Biochemist: How does a small helical binder grip a surface where greasy side chains lie among arginines? The target is a cyanobacterial protein containing a phytochrome chromophore attachment site domain.

Target sequence: MFDRSLNRVNERLNKTLARNRLLQDVINELQQQLAVNRVVLYYFYREWKGQVIAESLSHLQYSILGSTGADDCFNGAYAQLYLEGRISQVDDIECIGYEECHLNFLRSIQVRANLVIPVIVHDRLWGLLIAHHCEPRHWTAGDRQAMLTQARRLEQAPVLAERSF

Starting binder: MIEEKIKKAKKLLKKVVKDDKEGDEEPNPNLLKLNQILQELAQDDFTDEEIKEIIKKELKEIAKE

Backbone model:
């Protein structure tokens, strides 16, 4: 018999196993299909604080698991745009007018190309599905559709209705 | 290596247990790393039930300490 802390940890891990499998399947399929360096899920555990909770990588050097680095740059105005259906699609971050805060963060994690799709559950911004590439990369309509299809798969999954992590 | 993954999972599980707080919503970095290793085991054809048994076994060992 476990004490309360051990029971709580056991139940949390057991309960989230199916969700985490879905998250990993989605980002693994996208990383392979898009042939990019990194696909991540950035989860908002409160307004507007988020964290990278899952990643699929072409190489371990690209790992950003647990990163909260966008928190200082992210605000309610950006969140509202994603809630309204914004898709951020950038072939090369050095060629657009990003604010210095965003640009510095993206450079620090080796991003040149960026594709961001919101994941909306019960009218809340659950998180962001993000593809990163370390070199400039053209995002095709097919790439965008692949990301959208997987975002919809996440949005429709019962396991994402829970706020537990 | 499966043995290395299980060893690392055990180490992280100890940290997760130590860090555990009721009602905490902020993601625990050690929990995120543990979840990733558990999904690596899933990719090595471990079923969810086998992973649950690994977790239960290791928690029993931690309870003895």
């Amino acid at each position: 018999m476990f004490d309360r802390s051990l029971n709580r940890v056991n139940e949390r891990l057991n309960k989230t196993l199916a969700r985490n499998r879905l998250l990993q399947d989605v980002i693994n399929e996208l990383q392979q299909q898009l042939a990019v360096n990194r696909v991540v899920l950035y989860y908002f555990y409160r307004e507007w604080k988020g964290q990278v909770i899952a990643e699929s990588l072409s190489h371990l050097q690209y790992s950003i698991l647990g990163s909260t680095g966008a928190d200082d740059c992210f605000n309610g105005a950006y969140a509202q745009l994603y809630l309204e259906g914004r898709i951020s699609q950038v072939d090369d971050i050095e060629c657009i007018g990003y604010e210095e805060c965003h640009l510095n963060f993206l450079r620090s994690i080796q991003v040149r190309a960026n594709l961001v799709i919101p994941v909306i559950v019960h009218d809340r911004l659950w998180g962001l599905l993000i593809a990163h590439h370390c070199e400039p990369r053209h995002w095709t309509a097919g790439d965008r559709q692949a990301m959208l299809t997987q975002a919809r798969r996440l949005e429709q999954a019962p396991v994402l209705a829970e706020r537990s992590f | 290596m499966i043995e290395e993954k299980i060893k690392k999972a055990k180490k992280l599980l100890k940290k997760v247990v130590k860090d555990d707080k009721e009602g905490d919503e902020e993601p625990n970095p050690n929990l995120l790393k543990l979840n990733q290793i558990l999904q690596e085991l899933a990719q090595d054809d471990f079923t969810d039930e086998e992973i649950k048994e690994i977790i239960k076994k290791e928690l029993k060992e931690i309870a003895k300490e």

Structural biologist: It has to cover the nonpolar patches while accommodating the charges. Initially, binder helices 1 and 3 lie along the target helix bearing V9, L13 and L17, while helix 2 also reaches the strand residues Q51 and I53. All structures and outcomes here are computed, not measured, so real binding may differ.

Biochemist: My claim is that L31F, in helix 2, beats the starting baseline. Agree or disagree?

Structural biologist: Disagree; predicted binding is about equal. Leucine grazes target R12, L13 and F165, while phenylalanine rests against them and T16. Contacts with target Y45, Q51 and I53 are lost elsewhere, possibly offsetting that.

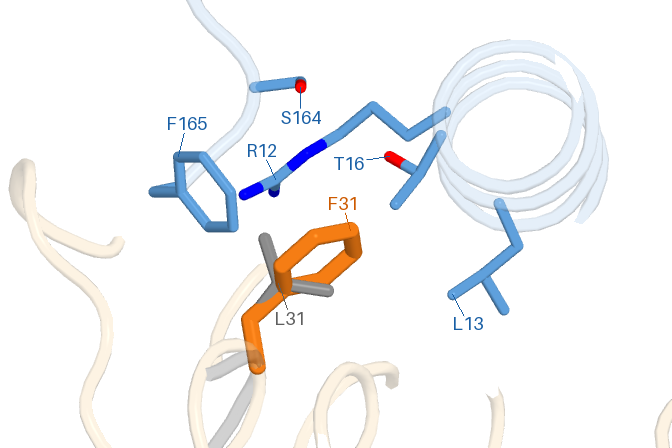
L31F near target R12, L13, T16 and F165, with the old binder overlaid on the new pose, the old side chain gray, the new orange and target residues blue. Each close-up shows one of several predicted models, with close polar atoms joined by dashes; some don't hold up in repeat predictions, and the text doesn't count them.

Biochemist: Does N28I, in the loop before helix 2, strengthen binding?

Structural biologist: Yes, stronger binding is predicted, and this becomes the baseline. Asparagine has no steady contact, and isoleucine only brushes target Y45, Q51 and T68. The pose shifts, though, with binder L32 meeting Y45 as E26 and P27 leave it. The gain may come from that rearrangement.

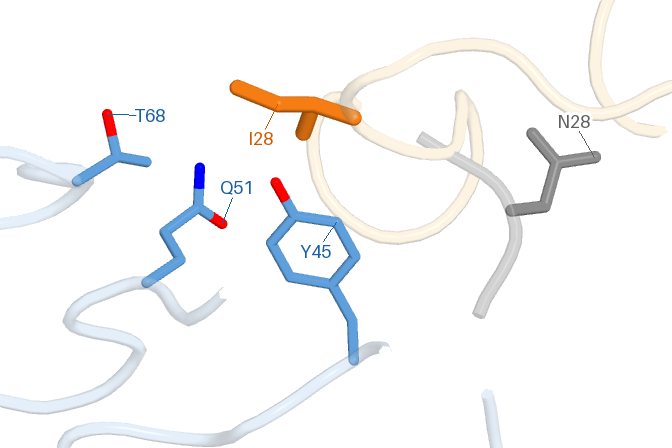
N28I near target Y45, Q51 and T68, with the old binder overlaid on the new pose.

Biochemist: How does L31E fare against that baseline?

Structural biologist: It fares better in the prediction and is carried forward. Glutamate keeps leucine's contacts with target L13 and F165 and adds a salt bridge to R12. Binder D20 and D24 also gain bridges to target R12 and R46. Since phenylalanine made no difference earlier, charge pairing seems more useful here than bulk.

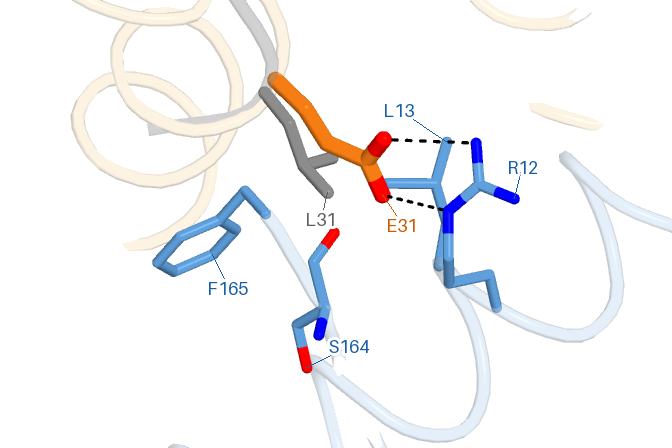
L31E beside target R12, L13 and F165.

Biochemist: Say whether D20E, in helix 1, raises binding.

Structural biologist: It doesn't; computed binding is flat. Both acids pair with target R8 and R12 and touch V9, so the extra length seems to offer little. Glutamate still touches S5 but loses the hydrogen bond.

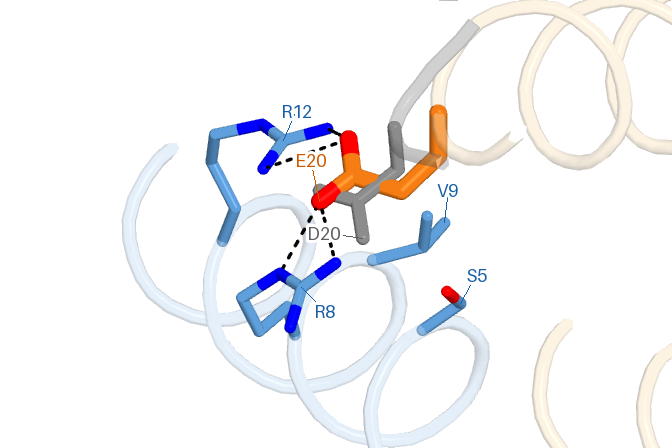
D20E beside target S5, R8, V9 and R12.

Biochemist: I'm thinking about D48E, in helix 3. Worth it?

Structural biologist: Not for binding; no change is expected. The salt bridge to target R21 persists. Glutamate also reaches target L17, but binder K52 loses touch with it, perhaps an even trade.

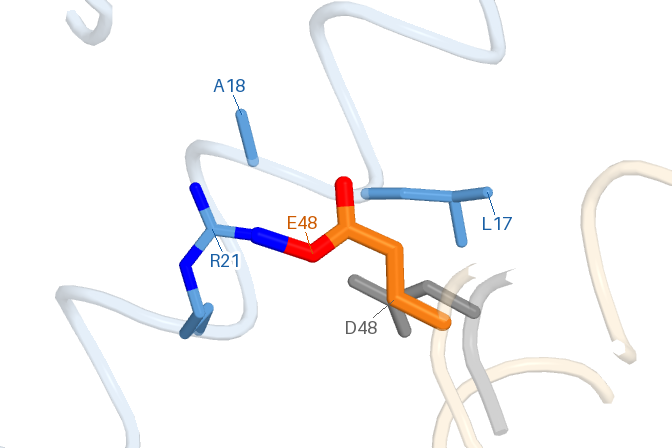
D48E beside target L17 and R21.

Biochemist: Suppose I claim that L13W, in binder helix 1, improves on the baseline.

Structural biologist: I disagree; predicted binding is far worse. Leucine lightly touches target V9 and L13, whereas tryptophan presses on both and on R12. Despite new contacts elsewhere, binder V16, V17 and D20 lose their holds on target V9, L6 and S5, respectively. The large ring probably pries helix 1 out of position.

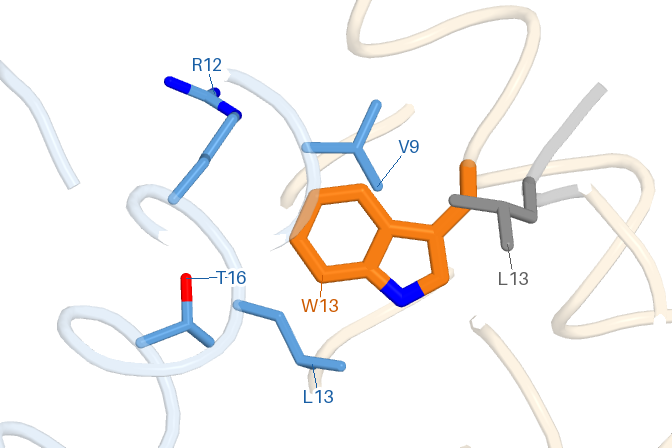
Binder L13W beside target V9, R12, L13 and T16.

Biochemist: Does K60W, late in helix 3, bring stronger binding?

Structural biologist: No, modelled binding matches the baseline. Lysine already lies against target F2. Tryptophan adds M1, but a chain end is often mobile and may offer little grip.

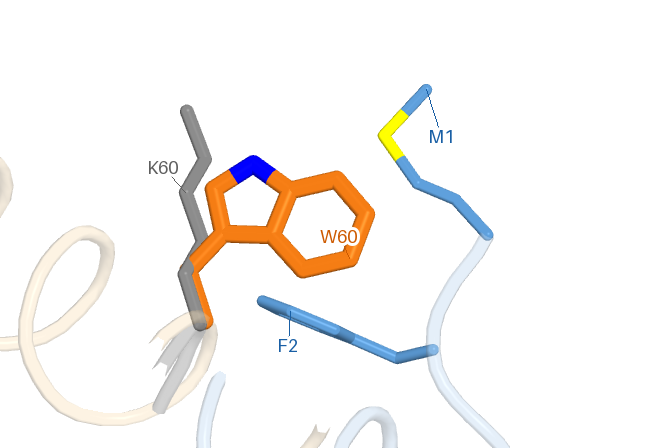
K60W beside target M1 and F2.

Biochemist: And how does the K60L variant compare?

Structural biologist: About equally, by prediction. Leucine gives up target F2 and finds no steady partner. With neither added nor lost contact mattering, this position appears to contribute little.

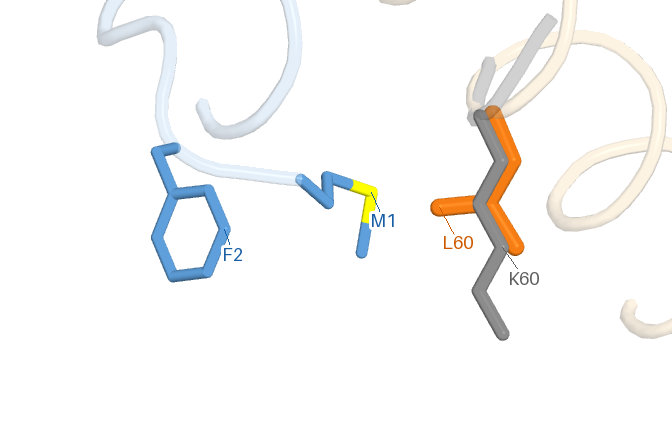
K60L near target M1 and F2.

Biochemist: Tell me whether K21R, in helix 1, raises binding.

Structural biologist: It doesn't; the prediction stays level. Arginine keeps lysine's contact with target S5 and adds a salt bridge to D3. Water may compete too well for a pair near the target's terminus.

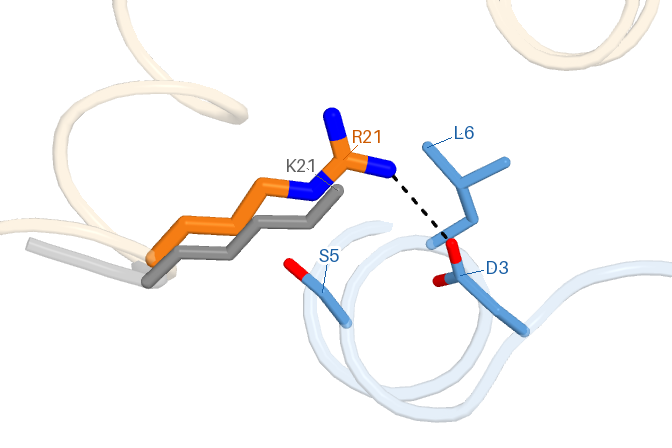
K21R beside target D3, S5 and L6.

Biochemist: Is I51R, in helix 3, worth making?

Structural biologist: Probably not; binding is predicted to fall. Both side chains contact target L17, but arginine brings a positive charge to a greasy spot near target R21, a likely mismatch.

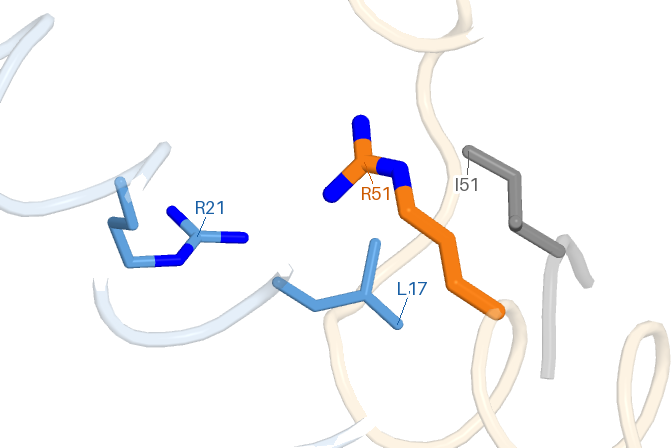
I51R beside target L17 and R21.

Biochemist: Agree or disagree: Q36T, in helix 2, makes a better binder.

Structural biologist: Agree, it is predicted to bind better, and it becomes the baseline. Glutamine skims target Q51, L65 and G66, while threonine hydrogen bonds to Q51. A short, less flexible polar group plausibly holds that bond cheaply, outweighing binder N35's lost contact with target T16.

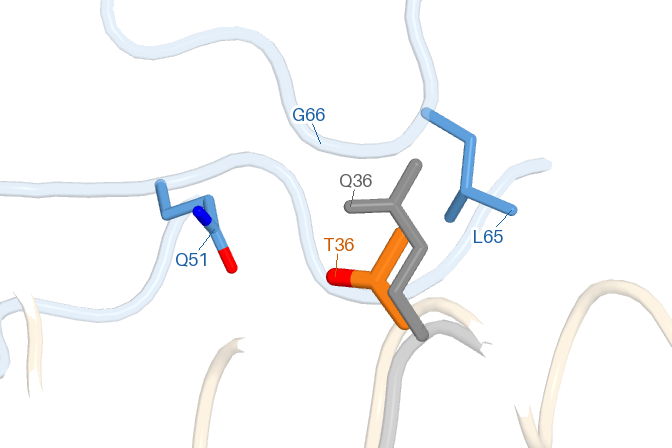
Q36T beside target Q51, L65 and G66.

Biochemist: Does D48E strengthen binding on this baseline?

Structural biologist: No, the prediction is again level. Glutamate keeps the bridge to target R21 and adds L17, this time with no loss elsewhere. The earlier trade therefore seems a weak explanation; either acid may simply suffice.

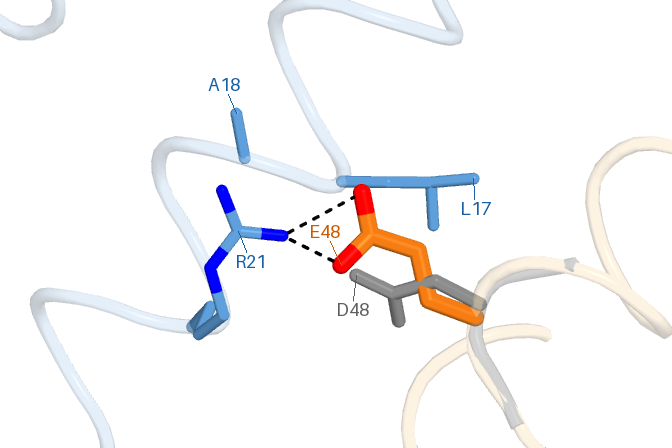
D48E beside target L17 and R21.

Biochemist: How does K21R fare now?

Structural biologist: About equally in the model. The target S5 contact stays and the D3 bridge reappears, again without evident benefit.

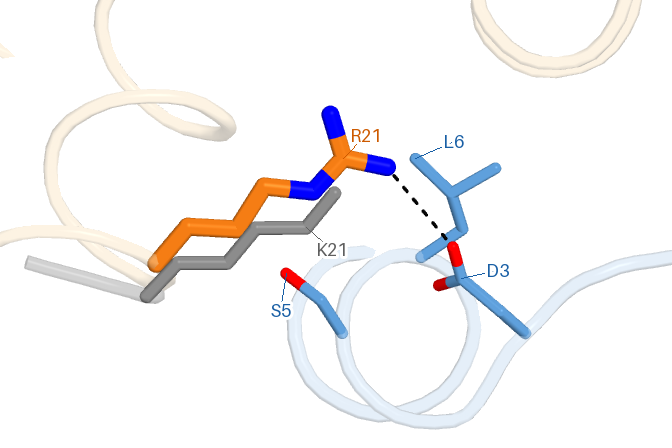
K21R beside target D3, S5 and L6.

Biochemist: Say whether P27D, in the loop, raises binding.

Structural biologist: It doesn't; expected binding is flat. The backbone hydrogen bond to target R46 survives, and aspartate pairs with target K49. Binder P29 loses contact with R46, however, and giving up proline's rigidity may also offset the new pair.

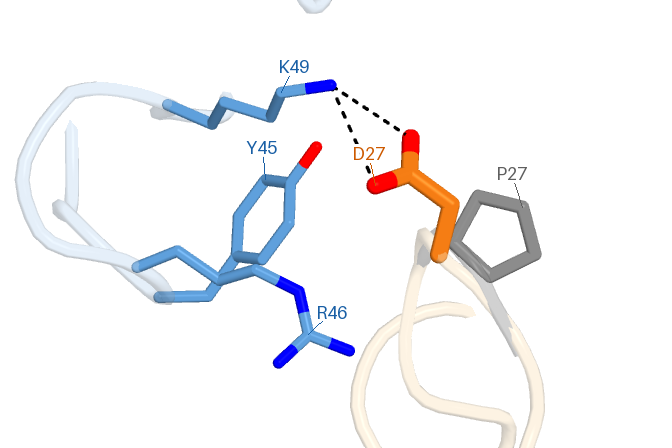
P27D beside target Y45, R46 and K49.

Biochemist: What about L59K, in helix 3? Worth it?

Structural biologist: Probably not; weaker binding is predicted. Leucine sits against target F2 and N10, while lysine keeps N10 but trades F2 for L6. Some contacts form elsewhere, but binder E31 and L38 lose target L13 and L17. A charge here seems to unsettle the nonpolar packing.

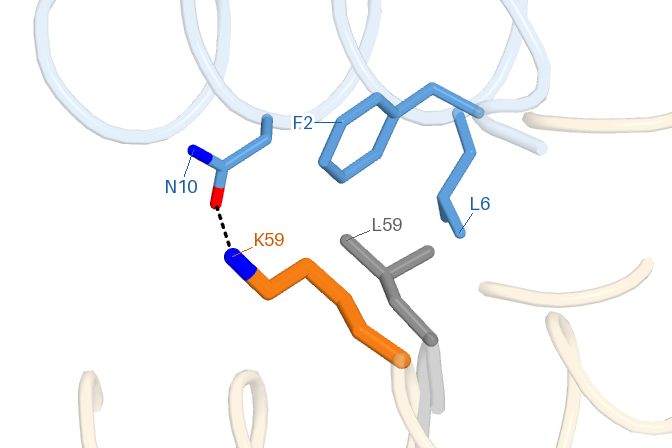
L59K beside target F2, L6 and N10.

Biochemist: I claim that K56Y, also in helix 3, beats the baseline.

Structural biologist: I disagree; it is predicted to be about equal. Tyrosine settles against target F2, which lysine only grazes, while binder P29 loses target R46. As at position 60, an aromatic ring beside F2 appears to add little.

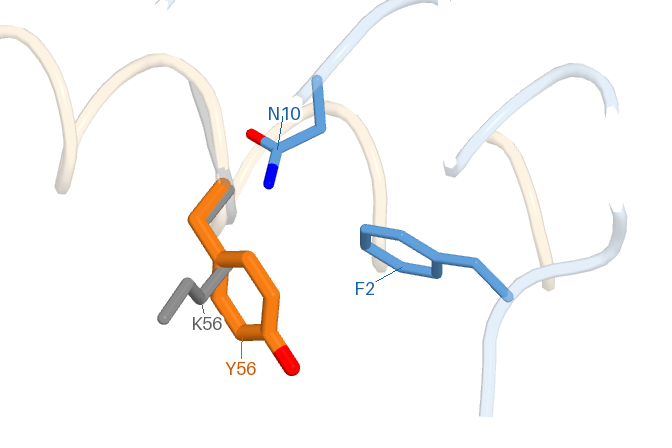
K56Y beside target F2 and N10.

Biochemist: Which design is best overall?

Structural biologist: The one carrying N28I, L31E and Q36T. It is predicted to bind far better than the start, with a confidently modelled interface.

Final binder: MIEEKIKKAKKLLKKVVKDDKEGDEEPIPNELKLNTILQELAQDDFTDEEIKEIIKKELKEIAKE

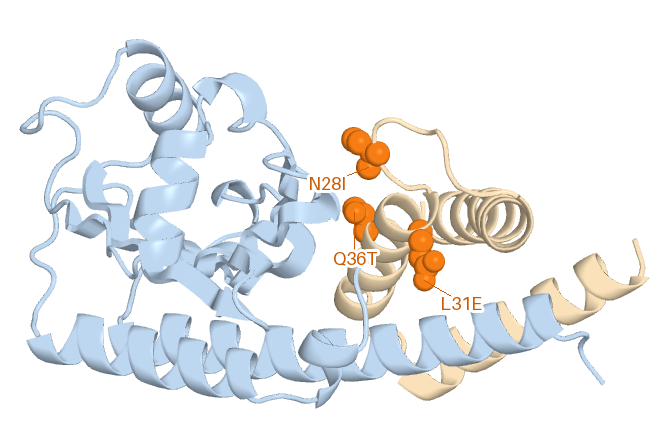
The final complex, with the target pale blue, the binder pale orange and side chains that differ from the start as orange spheres.

Biochemist: So what does this target want from a binder?

Structural biologist: The predictions favor nonpolar side chains along its helix: binder V16 and V17 at target V9, L34 and I55 at L13, L38 and I51 at L17, and L59 near F2. They favor acids facing its arginines, with binder E31 at R12 and either aspartate or glutamate at 20 and 48, facing R8, R12 and R21. On the strand side, they favor binder T36 bonding to target Q51, and isoleucine at 28, in a pose that sets binder L32 against target Y45.

They argue against tryptophan's bulk at binder position 13 and positive charge at 51 or 59. Extra aromatic contact at target F2, or salt bridges to target D3 and K49, brings no predicted gain.